The binding site on this HPt domain-containing protein from Magnetospirillum posed a problem of mixed chemistry. Its helices displayed nonpolar side chains beside glutamates and arginines, so a binder had to cover greasy surface without leaving buried polar groups unpaired. All structures and outcomes described here were computed, and none was tested experimentally.

Target sequence: MGDDILDRAYLTEMRQWVGDGVFATLMAQAHDNLPPVMAEMLNAWQHGDGAAFLDLAHRMKGAASSVGCRALSLAAHSFMRDPRPAETVSGAEIEALGELTRASLKALRELADQPQEMPVPARPQ

Starting nanobody (VHH): QVQLVESGGGLVQAEGSLRLSCLVSGDIRYIWYMGWYRQAPGKQREFVARIFVLGKTDYADSVRGRFTISKDNSKKTLYLQMGSLQPEDTAVYYCRLSSVEEYWGQGTQVTVSS

Computed backbone of the complex, before any changes:
């Protein structure tokens, strides 16, 4: 299993194509987009709403994958592959998902704050 | 700016009770859960209790049945009611708020004497 929190190869290639400014904007969009999904998943879990929880897991997987949050995408995907009633998801599992969301956003921020690595070819072939 | 300020710690006799409070100030996006952690001298910080936004609670085994976490949203305050206190509960108690960022208070000392 891939245990890396970020898909760094994907993110490195993205940064090379879009440049530092646009890359920082895309990473900032993750900070706007991921936390509401996490909050809604917590809501669905607390209400025992399994259908909503599964839909939100799907949304989290897609949103996380699009910004290279590999570990978070895989964790969200695990709920989709083996759907369970929401009441069987433990408080510890939900807390772990929340902690992974925060760790993923922290890692994206740290990556966006770094200068582009040298030597990085920026020219089209 | 987010601040968490704990209060209510002190010296208490074994089998006694104490209520900790944590006042939350500032703007916080997407609170996921709040909780209490503690650190005894020479030990690592350990989980005590947490409460999720809609009221579900979770406790460390060592405090289940003796401690109760609760919150008052209108006062922006988290509570920990501690009963049947034992010397082993002696520690600095920290309030934590988990959201996009995590926030910690500076801690309040609880000392249980026998």
């Amino acid at each position: 299993m891939g245990d890396d929190i970020l898909d760094r190869a994907y993110l490195t290639e993205m940064r090379q194509w879009v440049g530092d400014g646009v890359f920082a904007t895309l990473m900032a969009q993750a900070h706007d987009n991921l936390p509401p999904v996490m909050a809604e998943m917590l809501n669905a879990w607390q209400h025992g709403d399994g259908a909503a929880f599964l839909d939100l897991a799907h949304r989290m997987k897609g949103a996380a994958s699009s910004v290279g949050c590999r570990a978070l995408s895989l964790a969200a995907h695990s709920f989709m592959r083996d759907p369970r009633p929401a009441e069987t998801v433990s408080g510890a599992e939900i807390e772990a998902l929340g902690e992974l969301t925060r760790a993923s956003l922290k890692a994206l921020r740290e990556l966006a704050d770094q200068p582009q690595e040298m030597p990085v070819p920026a020219r089209p072939q | 700016q987010v601040q968490l300020v704990e209060s209510g710690g002190g010296l208490v006799q074994a089998e006694g009770s104490l209520r900790l409070s944590c006042l939350v100030s500032g703007d916080i996006r997407y609170i996921w859960y709040m909780g209490w952690y503690r650190q005894a001298p020479g030990k690592q910080r350990e989980f005590v209790a947490r409460i999720f936004v809609l009221g579900k609670t979770d406790y460390a085994d060592s405090v289940r049945g003796r401690f109760t976490i609760s919150k008052d949203n209108s006062k922006k305050t988290l509570y920990l009611q501690m009963g049947s206190l034992q010397p082993e509960d002696t520690a600095v108690y920290y309030c934590r708020l988990s959201s996009v960022e995590e926030y910690w208070g500076q801690g309040t000392q609880v000392t249980v004497s026998s």

Residues were numbered sequentially along each chain, not by an antibody scheme. Each design was made from, and compared with, the best one so far, called the parent. All changes were in the binder.

## Design 1

The changes p.Tyr33Glu/p.Phe52Val/p.Leu54Val spanned two loops. In CDR1, Tyr33 had rested on target Glu95 and hydrogen-bonded to Glu99. In CDR2, Phe52 had covered target Leu42, Trp45, Gln46, Gly91 and Ile94, while Leu54 had met target Asn43 and Gln46.

Predicted binding was greatly reduced, and no reliable binding mode emerged. Lost aromatic surface and a new acid facing target glutamates were plausible causes, but could not be separated.

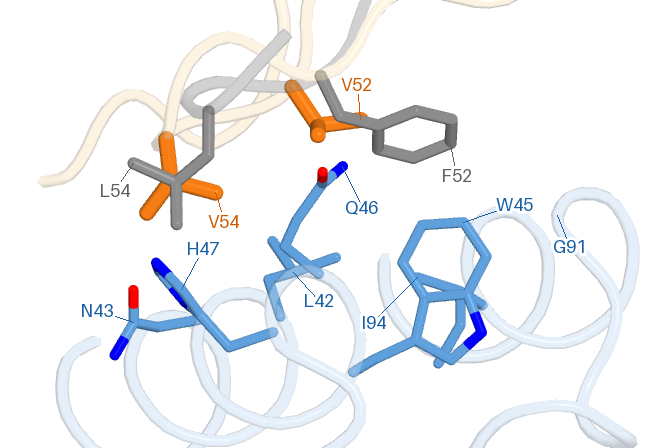
The changes p.Phe52Val/p.Leu54Val near target Leu42, Trp45, Gln46 and Ile94, with old side chains gray, new ones orange and target residues blue. Here and below, any dashes link polar atoms that lie close in one sampled model; the description keeps to bonds found in a majority of the models.

## Design 2

In p.Tyr30Phe/p.Phe52Leu/p.Leu54Gly, the same CDR2 positions changed along with CDR1 Tyr30, which had lain against target Pro35 and Pro36.

The result was a large reduction in predicted binding, with the nanobody's placement uncertain. Leucine may have been a poor substitute for the flat ring at position 52, or glycine may have loosened the loop.

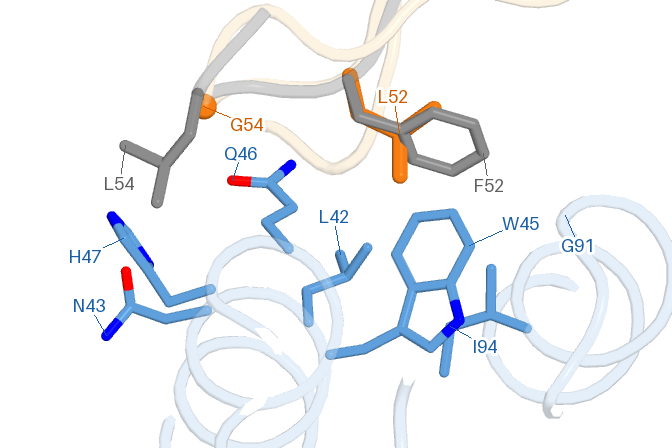
The changes p.Phe52Leu/p.Leu54Gly beside target Leu42, Asn43, Trp45 and Gln46.

## Design 3

The single change p.Trp32Gly removed a CDR1 indole that had touched target Pro35, Met38, Leu42, Gly98, Thr101 and Arg102.

Predicted binding was sharply reduced, and the complex could not be modelled with confidence. The indole had spanned two helical stretches, and glycine presumably left their largely nonpolar surface uncovered.

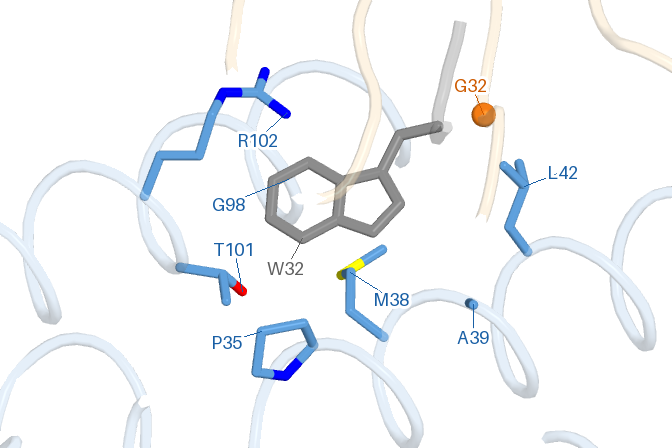
The change p.Trp32Gly among target Pro35, Met38, Leu42 and Thr101.

## Design 4

With p.Leu54Glu, an acid replaced the leucine that had leaned on target Asn43 and Gln46 and hydrogen-bonded to the latter through its backbone.

Predicted binding was essentially unchanged, and the parent was retained. Glu54 preserved the backbone bond and lay against target Gln46 and His47, suggesting that this position did not require a hydrophobic side chain.

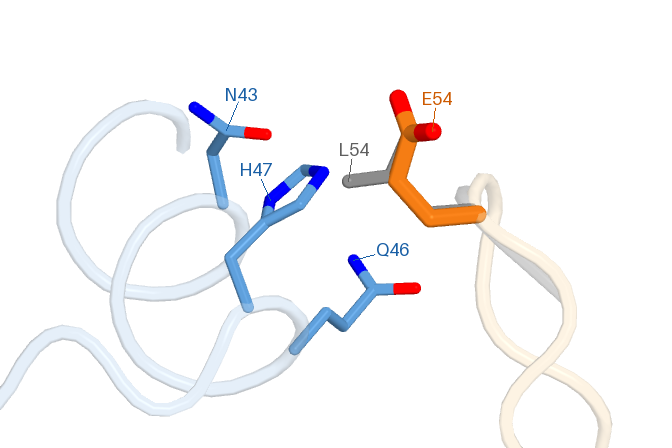
The change p.Leu54Glu with target Asn43, Gln46 and His47.

## Design 5

The pair p.Val53Ala/p.Ser98Ala trimmed two peripheral residues. Val53 in CDR2 had only grazed target Gln46, and Ser98 in CDR3 had brushed target Glu99 and Arg102.

Predicted binding was greatly improved, and this design became the parent. Both alanines made the same marginal contacts, while binder Arg50 lost its salt bridge to target Glu95. The contacts did not explain the gain, which could not be assigned to either change.

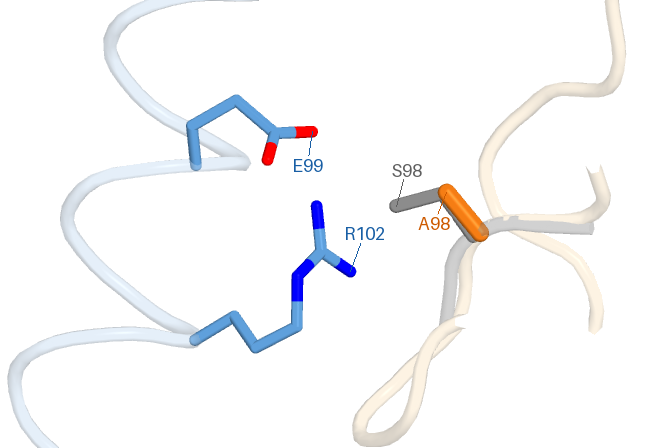
The change p.Ser98Ala near target Glu99 and Arg102.

## Design 6

In CDR2, p.Arg50Thr shortened a side chain that still rested against target Glu95.

This improved predicted binding, and the change was carried forward. Thr50 both touched and hydrogen-bonded to target Glu95, although binder Arg96 lost a salt bridge to that residue. A short hydroxyl side chain may have engaged the carboxylate at less conformational cost than a flexible arginine.

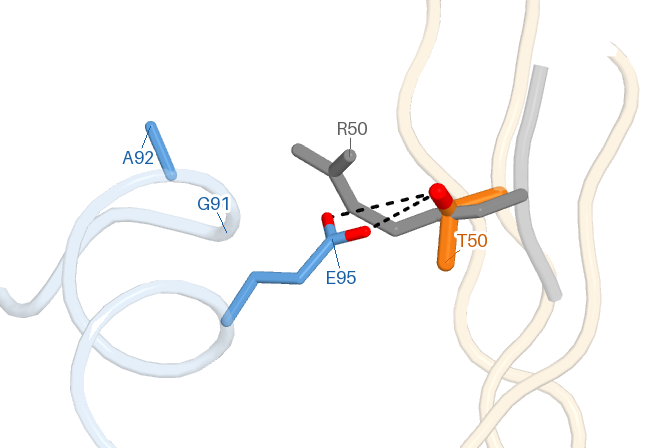
The change p.Arg50Thr with target Gly91, Ala92 and Glu95.

## Design 7

Next came p.Lys56Thr/p.Val100Gln/p.Glu101Trp. Lys56 in CDR2 had lain along target Trp45 and Gln46. In CDR3, Val100 had touched target Pro35, and Glu101 had formed a salt bridge with target Arg109.

Together they strongly reduced predicted binding and left no trustworthy complex. Loss of the lysine's long aliphatic stem or of the ion pair could have contributed.

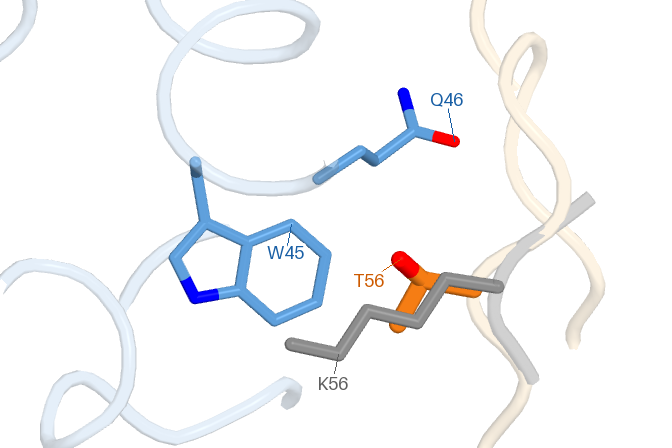
The change p.Lys56Thr, overlaid on the parent's pose, beside target Trp45 and Gln46.

## Design 8

The combination p.Tyr33Arg/p.Phe52Trp/p.Lys56Arg altered three contact residues. In the parent, Tyr33 had touched target Leu42 and hydrogen-bonded to Glu95 and Glu99. Phe52 and Lys56 had shared target Trp45 and Gln46, with the ring also reaching Leu42 and Ile94.

Predicted binding was much reduced, and no dependable orientation was found. Although arginine complemented the nearby acids in charge, it or the larger tryptophan may have fitted poorly in shape.

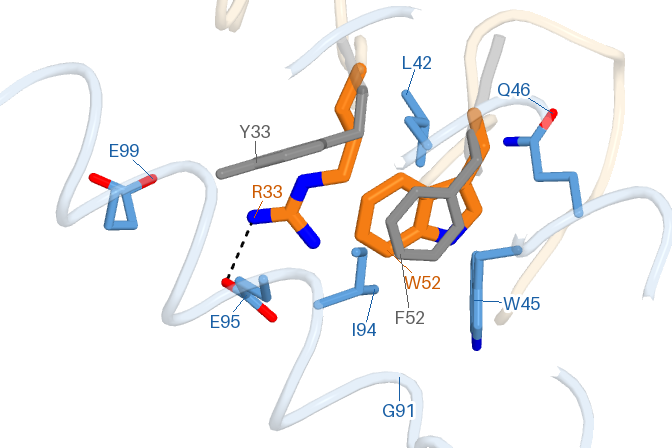
The changes p.Tyr33Arg/p.Phe52Trp among target Leu42, Trp45, Glu95 and Glu99.

## Design 9

All of p.Thr50Phe/p.Leu54Ser/p.Lys56Trp fell in CDR2. Thr50 had hydrogen-bonded to target Glu95, Leu54 had contacted target Asn43, Gln46 and His47, and Lys56 had met target Trp45 and Gln46.

A steep reduction in predicted binding followed, and the new contacts could not be established. Phenylalanine could not supply the threonine's hydrogen bond, and the added rings may have crowded the interface.

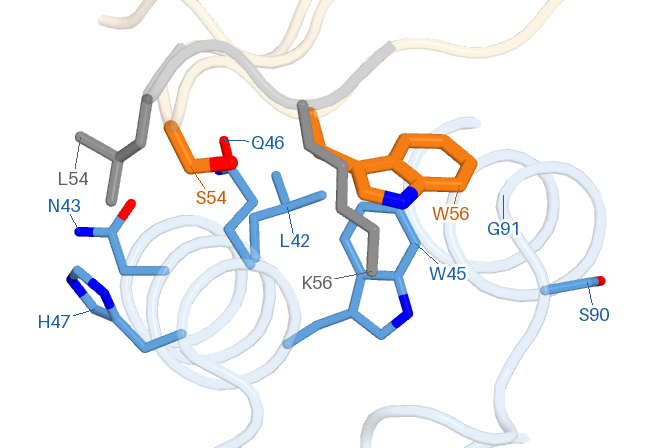
The changes p.Leu54Ser/p.Lys56Trp, overlaid on the parent's pose, near target Asn43, Trp45, Gln46 and His47.

## Design 10

The change p.Asp58His replaced a CDR2 acid that had scarcely reached target Gly91 and Ala92.

It left predicted binding about the same and was not adopted. His58 settled against both residues and hydrogen-bonded to target Glu95, so additional contacts alone did not guarantee a gain.

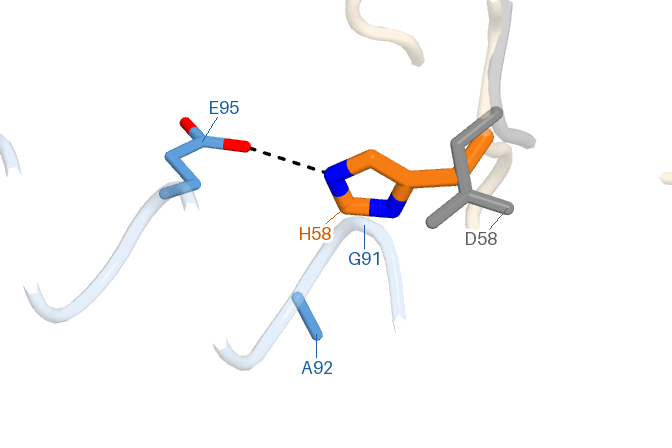
The change p.Asp58His with target Gly91, Ala92 and Glu95.

## Design 11

The histidine reappeared in p.Tyr30Asn/p.Ala53Gln/p.Asp58His. Tyr30 had covered target Pro35 and Pro36, whereas Ala53 had only skimmed target Gln46, and Asp58 target Gly91 and Ala92.

Predicted binding was improved, and all three changes entered the parent. Asn30 made no persistent contact, Gln53 hydrogen-bonded through its backbone to target Gln46, and His58 repeated its earlier interactions. Binder Lys56 gained a hydrogen bond to the backbone of target Trp45, while binder Trp32, Leu54 and Gly55 lost interactions with target Ala39, Asn43 and Gln46, respectively. Since His58 alone had been neutral, the gain probably required at least one of the other changes.

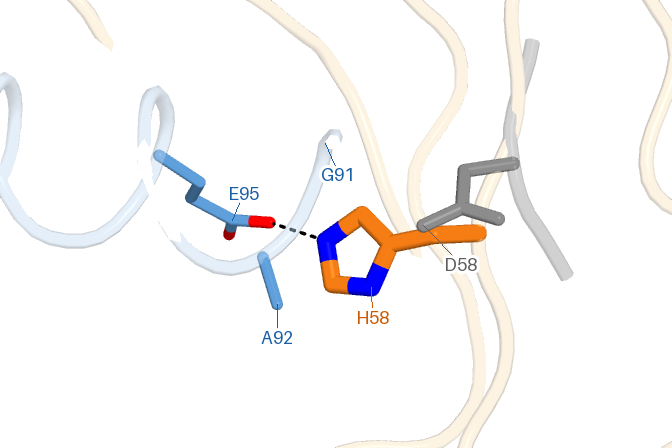
The change p.Asp58His in this design, beside target Gly91, Ala92 and Glu95.

## Design 12

With p.Phe52Glu, a carboxylate replaced the ring lying among target Leu42, Trp45, Gln46, Gly91 and Ile94.

Predicted binding was severely reduced, with no well-defined complex. Burying a charge on this mostly nonpolar patch was probably costly. Valine, leucine and tryptophan had also appeared here in poorly performing designs, consistent with a close fit for phenylalanine, although none was tested alone.

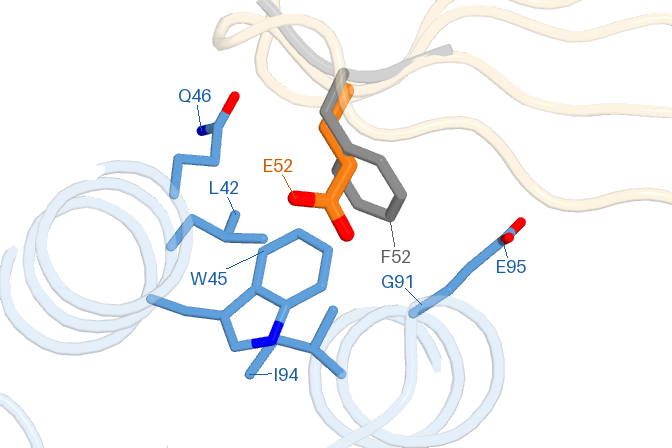
The change p.Phe52Glu, overlaid on the parent's pose, among target Leu42, Trp45, Ile94 and Glu95.

## Design 13

In CDR3, p.Arg96Ile removed a positive charge that had paired with target Glu99 but also sat near target Arg102.

The change greatly reduced predicted binding. Ile96 had no lasting target contact, and binder Tyr33 lost its contacts with target Leu42 and Gly98 and its bond to the Glu95 backbone. New contacts by binder Phe52 and Val100 did not compensate. The salt bridge apparently outweighed any repulsion and may have helped to seat the tyrosine.

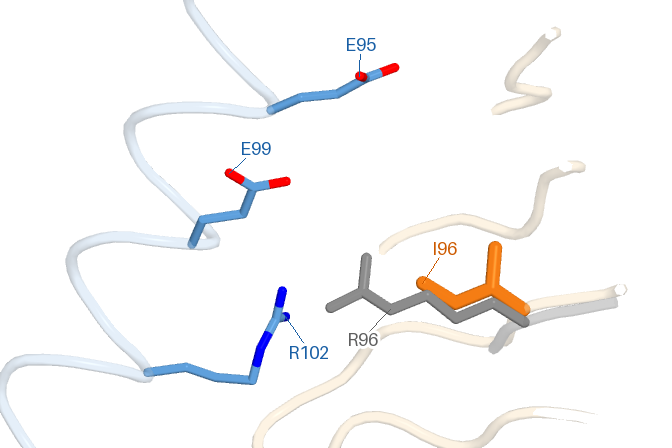
The change p.Arg96Ile with target Glu95, Glu99 and Arg102.

## Design 14

The change p.Ser99Asp introduced an acid where a CDR3 serine had lightly touched target Arg102.

No clear shift in predicted binding resulted, and the parent stood. Asp99 hydrogen-bonded to that arginine through its backbone but formed no salt bridge, which may explain why its charge added little.

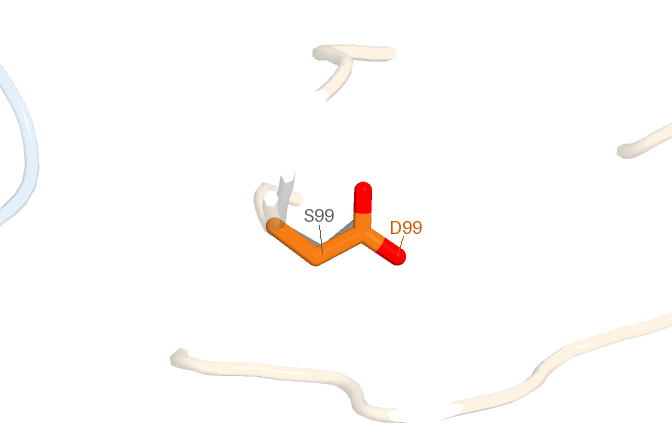
The change p.Ser99Asp, with no target residues drawn.

## Design 15

In p.Tyr33Asn, a small amide replaced the phenol that had lain on target Leu42, Glu95, Gly98 and Glu99. The tyrosine had also hydrogen-bonded to the backbones of both glutamates and to the Glu99 side chain.

Predicted binding was markedly reduced. Asn33 hardly reached target Glu95, and binder Gln53 and His58 lost their hydrogen bonds to the target, although some contacts formed elsewhere. Like glutamate and arginine earlier, asparagine probably could not reproduce a broad ring tipped with a hydroxyl.

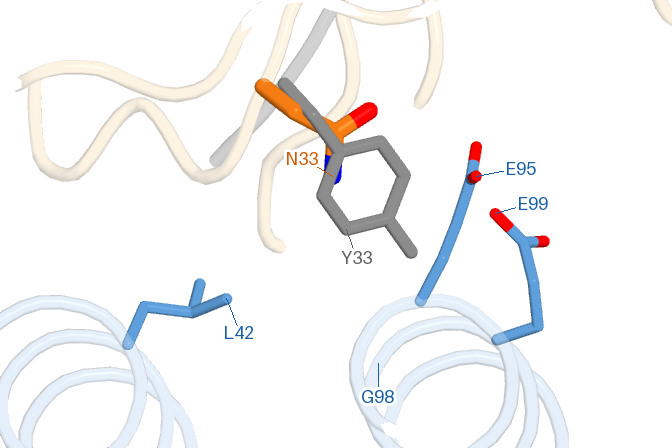
The change p.Tyr33Asn among target Leu42, Glu95, Gly98 and Glu99.

## Design 16

The change p.Val100Glu placed an acid at the CDR3 position that had rested on target Pro35.

Predicted binding remained much as before, and the change was not kept. Glu100 still touched the proline, perhaps through its methylene groups, suggesting a tolerant position.

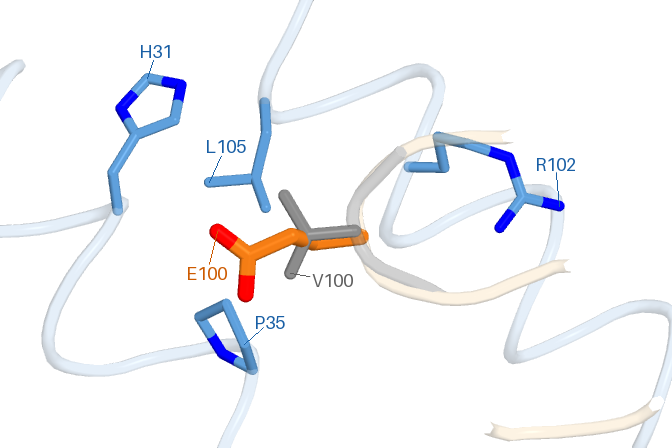
The change p.Val100Glu near target His31, Pro35, Arg102 and Leu105.

## The final design and the target's preferences

Design 11 was the best overall, with predicted binding greatly improved over the start and a confidently modelled interface. It carried p.Tyr30Asn/p.Arg50Thr/p.Val53Gln/p.Asp58His/p.Ser98Ala.

Final sequence: QVQLVESGGGLVQAEGSLRLSCLVSGDIRNIWYMGWYRQAPGKQREFVATIFQLGKTHYADSVRGRFTISKDNSKKTLYLQMGSLQPEDTAVYYCRLASVEEYWGQGTQVTVSS

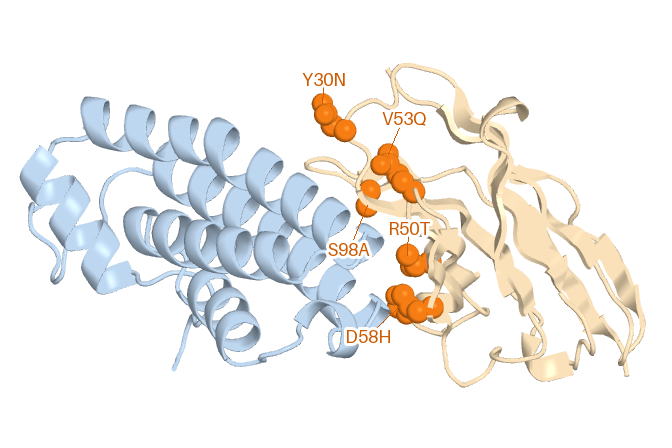
The whole final complex, with the target pale blue, the binder pale orange and side chains that differ from the start as orange spheres.

The predictions favored an intact binder core: Trp32 across the nonpolar surface around target Met38 and Leu42, Phe52 against target Trp45 and Ile94, Tyr33 hydrogen-bonded along target Glu95 and Glu99, and a positive Arg96 paired with target Glu99. Replacing any one alone greatly reduced predicted binding.

Around that core, they favored a small hydrogen-bonding residue at binder position 50, facing target Glu95, and a CDR2 backbone that bonded to target Gln46. Binder positions 54, 99 and 100 tolerated acids, and position 58 accepted aspartate or histidine. Keeping Lys56 appeared prudent, although it was never changed alone. Overall, the predictions favored adjusting the rim while avoiding smaller or charged replacements for the three core aromatics and loss of the charge at position 96.